# Substitutions in a minibinder against a putative addiction module antidote protein

A lone tryptophan sits in a loop near the N terminus of the target, a bacterial putative addiction module antidote protein. A 72-residue helical minibinder was varied against this protein one substitution at a time, and each mutant was compared with the current lead, the best design up to that point.

Target sequence: METKMRKAAKWDASEHLATEEEMAAYLNAALEDGDTSVIATALGDIARAKGMTQLSKETDITRDGLYKELSLTGNPSFDTVQKAIRAFGLKLDAETAAV

Starting binder sequence: MKLVKKIFKKIKKATGNHPEFDKNLKKLEKNLGSKDEAIKELINLEKVARDYGLEDDIKKRIKILRKIVKKQ

This is the structural model for those sequences.
């Protein structure tokens, strides 16, 4: 039970954050760091895992725009961030910071 | 641990041409079963990435992975 599915799973595991749970955990880890560039990197990783063409359709943002805004050096508008997070099947939430 | 392995593979794929970094990635892979050892290797991997001038997105992904491992 170890290798046939493993080749397909290896491809998925190396390229994709495939479930909303995985996407949330990844994004939340970046948010805990608090560095804007780390957060933008996480958003870009999730976007590529979902598929930029699919994300473009769901957000009504062009593929080129998504690539530019969710790049390492991008500074995505909050509108882009919120649309992307919603398209991931996630929502933004605010909690008090732990001491 | 499924998410940790997925992120690890993504980092590994992104760095493909750095033999010294790959050596340290393999060391991390061996230690993913021990939280404390994985964190030590991730800190070392962040240092190696900095020392070899790897792209900032790789360094940021290593930070995210360390945070995920720490919460395990």
């Amino acid at each position: 039970m170890e290798t046939k599915m493993r080749k397909a799973a290896k491809w998925d595991a190396s390229e994709h954050l495939a479930t909303e749970e995985e996407m949330a955990a990844y994004l939340n880890a970046a948010l805990e760091d608090g560095d804007t560039s780390v957060i933008a990197t996480a958003l870009g990783d999730i976007a590529r895992a979902k598929g930029m063409t699919q994300l473009s359709k769901e957000t009504d943002i062009t593929r080129d725009g998504l690539y530019k805004e969710l790049s390492l050096t991008g500074n995505p508008s909050f509108d882009t961030v919120q649309k992307a997070i919603r398209a991931f099947g996630l929502k933004l939430d605010a909690e008090t910071a732990a001491v | 641990m499924k998410l940790v392995k997925k992120i690890f593979k993504k980092i590994k794929k992104a760095t493909g041409n750095h033999p010294e970094f790959d050596k340290n990635l393999k060391k991390l892979e061996k230690n993913l079963g021990s939280k404390d050892e994985a964190i030590k290797e991730l800190i070392n991997l962040e240092k190696v990435a900095r020392d070899y001038g790897l792209e900032d997105d790789i360094k940021k992904r290593i930070k995210i992975l360390r945070k995920i491992v720490k919460k395990q």

All structures and effects on binding were computed, and none was tested experimentally.

## I7→P

The I7→P mutant, altered in binder helix 1, was predicted to bind less tightly than the starting design. Neither could be placed reliably on the target, so contacts offered no explanation. Proline lacks a backbone NH and may have disrupted the helix.

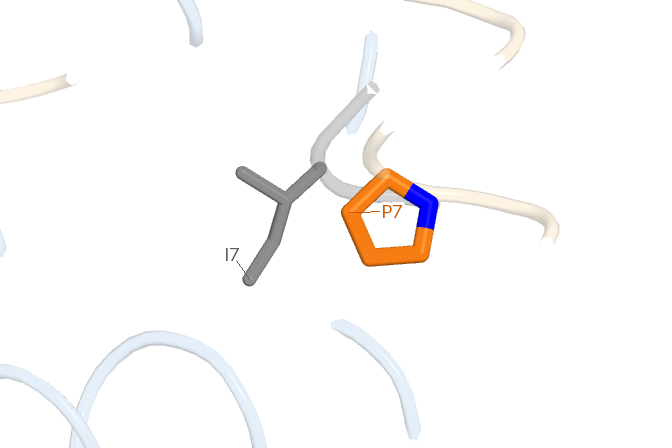
I7→P with the old binder laid onto the new pose, the old side chain gray and the new one orange; target residues, blue in other close-ups, are too distant to appear. In every panel, a dashed line is a polar contact in that particular model; only those that persist from model to model count as bonds in the text.

## K63→R

With K63→R in helix 4, predicted recognition of the target improved greatly. The binder, previously without a dependable placement, now docked with R63 forming salt bridges to target D33 and D35. Both lysine and arginine are positive, but the broad guanidinium group of arginine was probably better able to span two neighboring carboxylates. This mutant became the current lead.

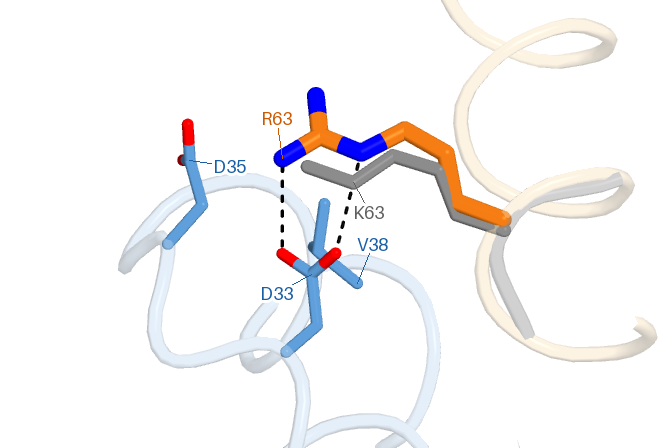
K63→R near target D33, D35 and V38, with the old binder laid onto the new pose.

## K67→Q

For modeled binding, K67→Q in helix 4 was detrimental. Glutamine lay against target A29, E32 and D33, as lysine had, but offered no positive charge to this acidic patch, a plausible cost. Although binder R63 gained packing against D33, binder L3 and I7 lost contact with target H16, and binder I58 with the target's tryptophan, W11. K67 was retained.

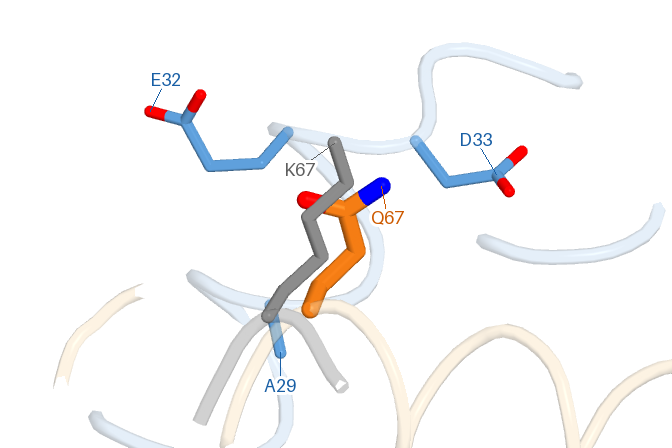
K67→Q beside target A29, E32 and D33.

## E55→D

The E55→D mutant was predicted to bind about as tightly as the current lead. E55, in a binder loop, had rested against target K7, whereas the shorter aspartate made no persistent contact. That peripheral interaction apparently contributed little, and the substitution was not carried forward.

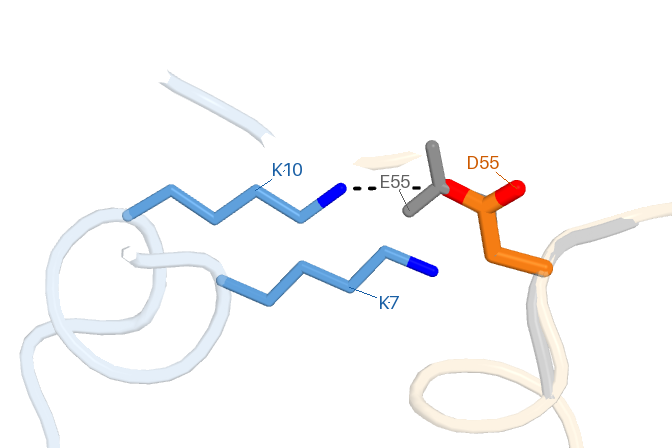
E55→D with target K7 and K10.

## K60→R

When K60→R was made in helix 4, computed recognition deteriorated sharply. K60 had contacted target S37, V38 and T41 and donated a hydrogen bond to the backbone of target L72. Arginine kept the three packing partners but hydrogen-bonded to S37 instead.

The binder also shifted, separating its L3 from target H16 and its K10 and I58 from target W11. These distant losses may have outweighed the new bond, and the current lead was unchanged.

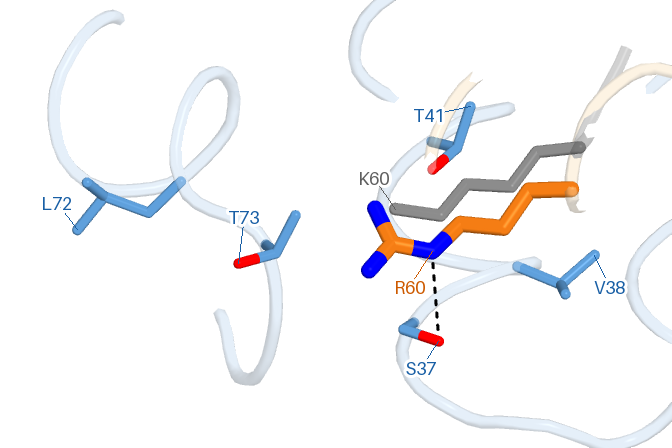
K60→R among target S37, V38, T41 and L72.

## K6→A

K6→A in helix 1 was strongly detrimental to predicted binding. K6 had lain along target H16 and formed a salt bridge with target E22. Alanine still touched H16 but could not pair with the acid. The pose moved, and binder K10, I58 and R61 all lost target W11, suggesting that the salt bridge helped hold the binder in register. The mutant was set aside.

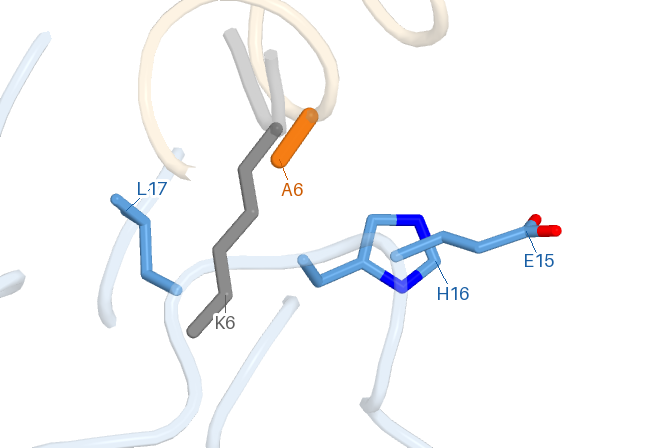
K6→A near target E15, H16 and L17, with the old binder superimposed on the new pose.

## K6→E

The K6→E mutant was expected to bind far less tightly than the current lead. It had no reliable docked arrangement in which to trace contacts. Replacing the lysine that paired with target E22 by an acid probably turned attraction into repulsion, and the substitution was dropped.

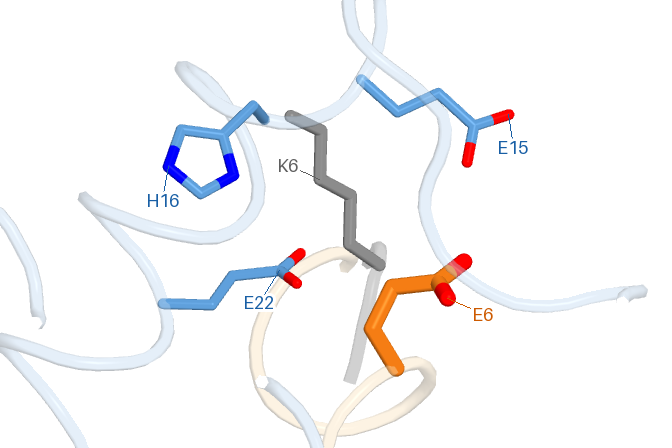
K6→E with target E15, H16 and E22.

## I64→M

Once I64→M was introduced in helix 4, modeled recognition fell steeply. I64 had occupied a hydrophobic patch formed by target Y26, A30, V38 and A42, but with methionine the binder's position became uncertain. Hydrophobicity alone seemed insufficient: compact, branched isoleucine probably fitted better than a longer, more flexible chain. I64 was kept.

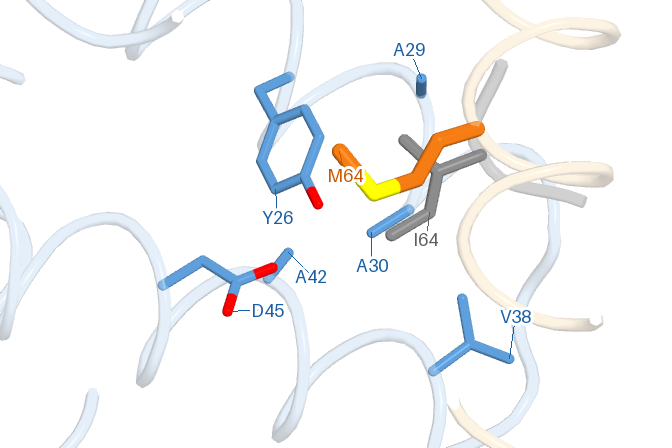
I64→M near target Y26, A30, V38 and A42, with the mutant laid onto the earlier pose.

## I11→W

For predicted binding, I11→W in helix 1 was highly unfavorable. Binder I11 had sat against target W11, whereas the mutant adopted no well-defined pose. A second bulky indole may have been too large for the space beside the target's own. The current lead kept its isoleucine.

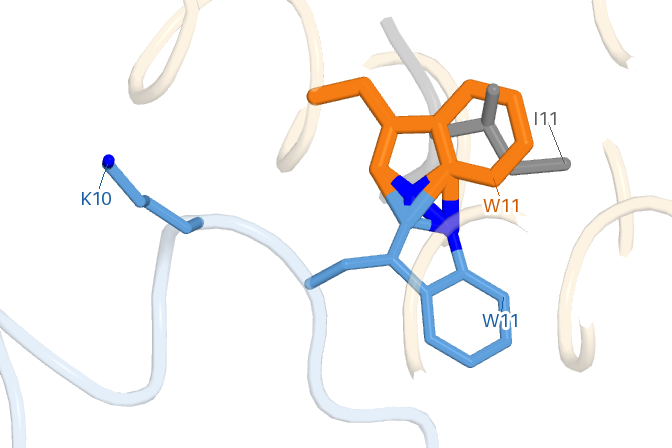
Binder I11→W beside target K10 and W11.

## K6→N

The K6→N mutant was computed to bind much more weakly than the current lead. Asparagine preserved the contact with target H16 but not the salt bridge to E22. As the binder moved, its L3 and I7 left H16 and its I58 left target W11. The poor results with alanine, glutamate and asparagine together pointed to a need for the charge and reach of lysine, which stayed.

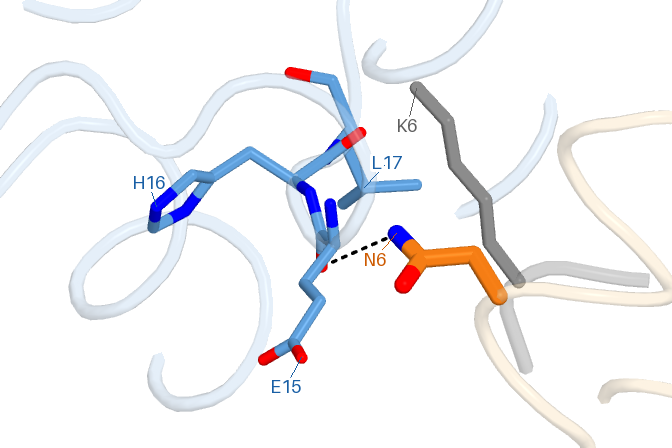
K6→N near target E15, H16 and L17, with the old binder overlaid on the new pose.

## R61→E

With R61→E in helix 4, predicted recognition deteriorated severely. R61 had contacted target W11 and T41 and formed a salt bridge with D45, despite lying near the positive target R48. Glutamate might have complemented R48, but the mutant could not be docked with confidence. Pairing with D45 and covering W11 appeared to matter more, and R61 remained.

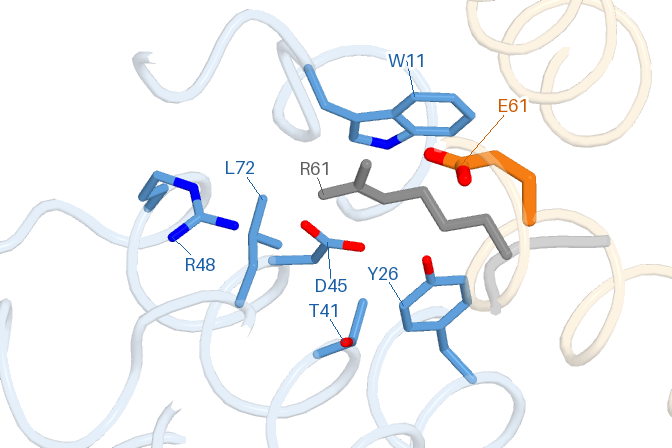
R61→E near target W11, T41, D45 and R48, with the mutant placed on the earlier pose.

## L3→E

L3→E in helix 1 was very damaging to modeled binding. Leucine had leaned against target H16 and E22, and no dependable complex emerged with glutamate. The substitution probably both removed nonpolar packing and brought a negative charge up against E22. It was not adopted.

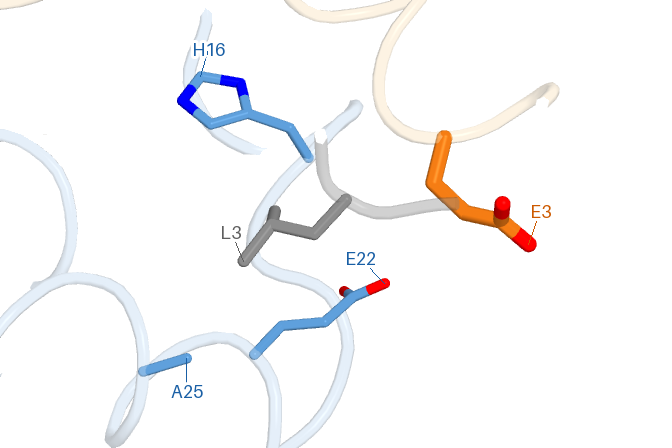
L3→E near target H16, E22 and A25, with the mutant overlaid on the earlier pose.

## K10→M

The K10→M mutant, altered in helix 1, was predicted to bind less tightly than the current lead. Binder K10 had touched target W11 and D12 and formed a salt bridge with E15. In a shifted pose, methionine met target H16 and D45 instead.

Binder K6 gained packing against target E22, but L3 and I7 lost target H16, and I58 lost target W11. A nonpolar side chain seemed poorly matched to the polar edge formed by D12 and E15, and methionine was not retained.

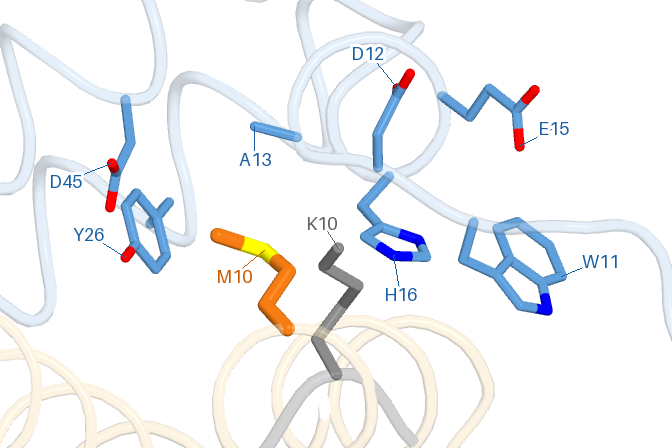
Binder K10→M with target W11, D12, E15, H16 and D45.

## K10→Q

When K10→Q was made, computed recognition improved. Glutamine gave up the salt bridge to target E15, but it lay against W11, D12 and E15 and hydrogen-bonded to the D12 backbone. Elsewhere, binder I7 reached target W11, binder K13 formed a backbone-to-backbone hydrogen bond with target A9, and binder R63 met target V38, while R61 lost target T41.

Positive charge was thus dispensable here, and the neutral amide may have seated helix 1 more closely against the target loop. This mutant, carrying Q10 and R63, became the current lead.

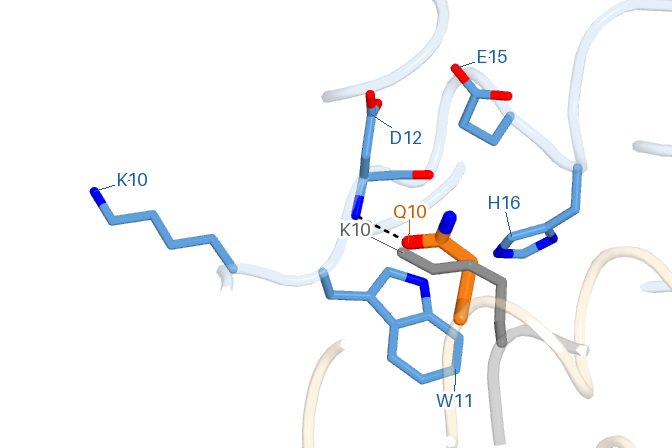
Binder K10→Q with target W11, D12, E15 and H16.

## R61→N

For predicted binding, R61→N was strongly detrimental. In the current lead, R61 still contacted target W11 and paired with D45 close to R48, but the asparagine mutant had no trustworthy placement. Because a neutral replacement fared badly, as the acidic one had, losing the long cationic side chain was the likely common cause. R61 was again kept.

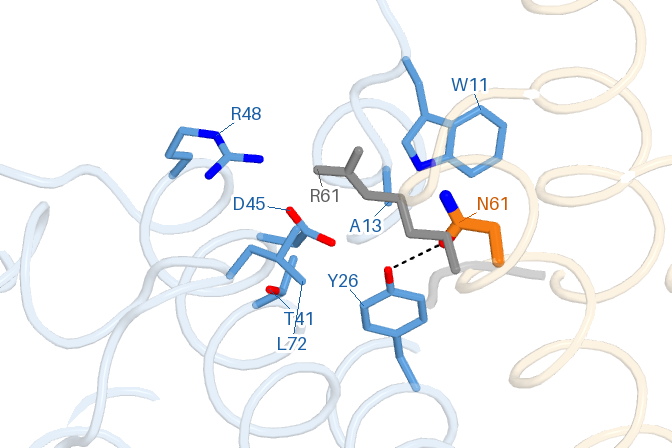
R61→N among target W11, T41, D45 and R48.

## K60→R alongside Q10

The K60→R mutant of the Q10-containing binder was predicted to bind more tightly than the current lead. K60 still touched target S37, V38 and T41 but by now lacked its hydrogen bond to L72. Arginine maintained that packing and added a hydrogen bond to S37, with no losses elsewhere.

The same substitution had been strongly unfavorable when binder position 10 was lysine, so its effect depended on K10→Q. Firmer attachment to the target loop may have let the binder accept arginine without shifting. The mutant became the current lead.

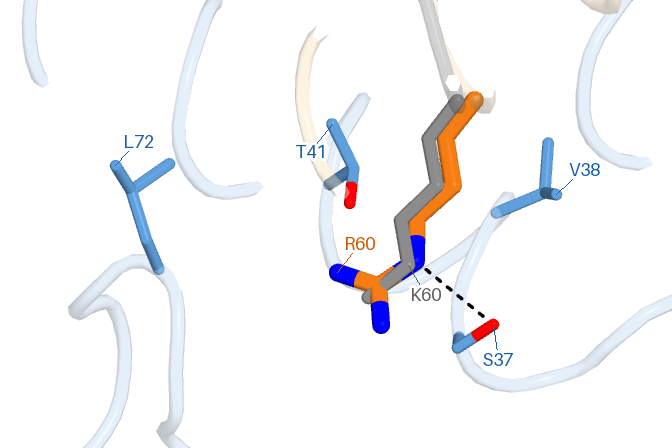
K60→R beside target S37, V38, T41 and L72.

## Q10→Y

With Q10→Y, modeled recognition deteriorated greatly. Q10 had contacted target W11, D12, E15 and H16 and bonded to the D12 backbone, whereas tyrosine touched only W11. Binder R61 regained target T41, but binder I7 and I11 lost W11, and the backbone bond between binder K13 and target A9 disappeared. The large ring probably could not reproduce the close polar fit of the amide, and Q10 was retained.

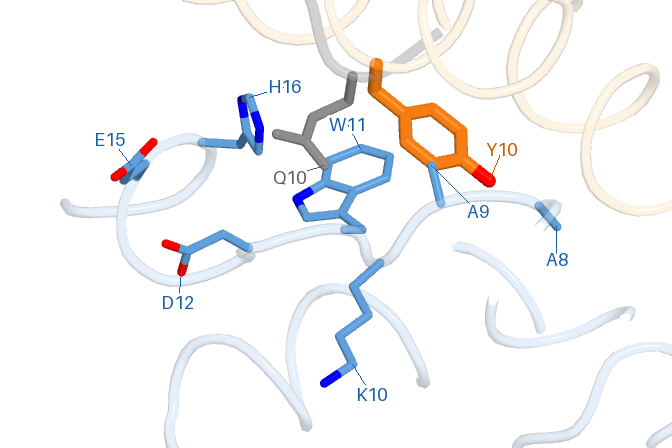
Q10→Y with target A9, W11, D12, E15 and H16.

## K10→Q, K60→R and K63→R combined

The best design overall carried K10→Q, K60→R and K63→R. Its predicted binding was far better than that of the starting design, and its interface was modeled with confidence.

Final binder sequence: MKLVKKIFKQIKKATGNHPEFDKNLKKLEKNLGSKDEAIKELINLEKVARDYGLEDDIKRRIRILRKIVKKQ

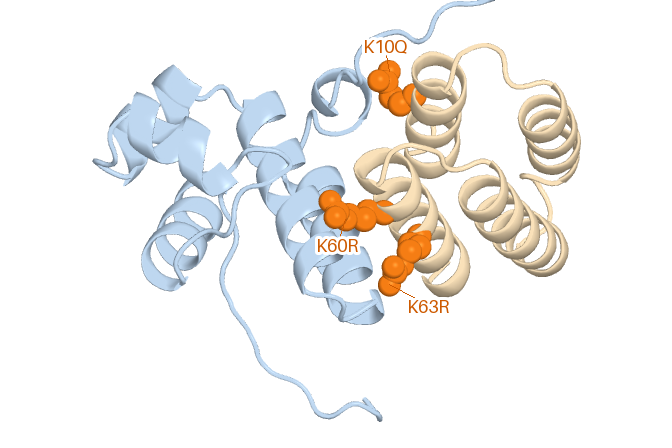
The whole final complex, with the target pale blue, the binder pale orange and the side chains that differ from the start as orange spheres.

The predictions favored a binder that surrounded target W11 from two helices, using I7, Q10, I11 and A14 of helix 1 and I58 and R61 of helix 4. In helix 1, they preferred a nonpolar leucine at position 3 against target H16, a long cation at position 6 for target E22, and an amide at position 10 able to bond to the target backbone. Binder K12, K13, N17 and D22 also held the target's N-terminal loop, although these positions were never varied.

In helix 4, the models favored a branched hydrophobic residue at position 64 for the patch around target Y26, flanked by positive side chains: R61 for target D45, R63 for D33 and D35, and K67 beside E32 and D33. Arginine at position 60, bonded to target S37, helped only once Q10 was present.

The predictions argued against acids at binder positions 3, 6 and 61, loss of positive charge at 6, 61 and 67, large aromatic rings at 10 and 11, methionine at 10 and 64, and proline at 7.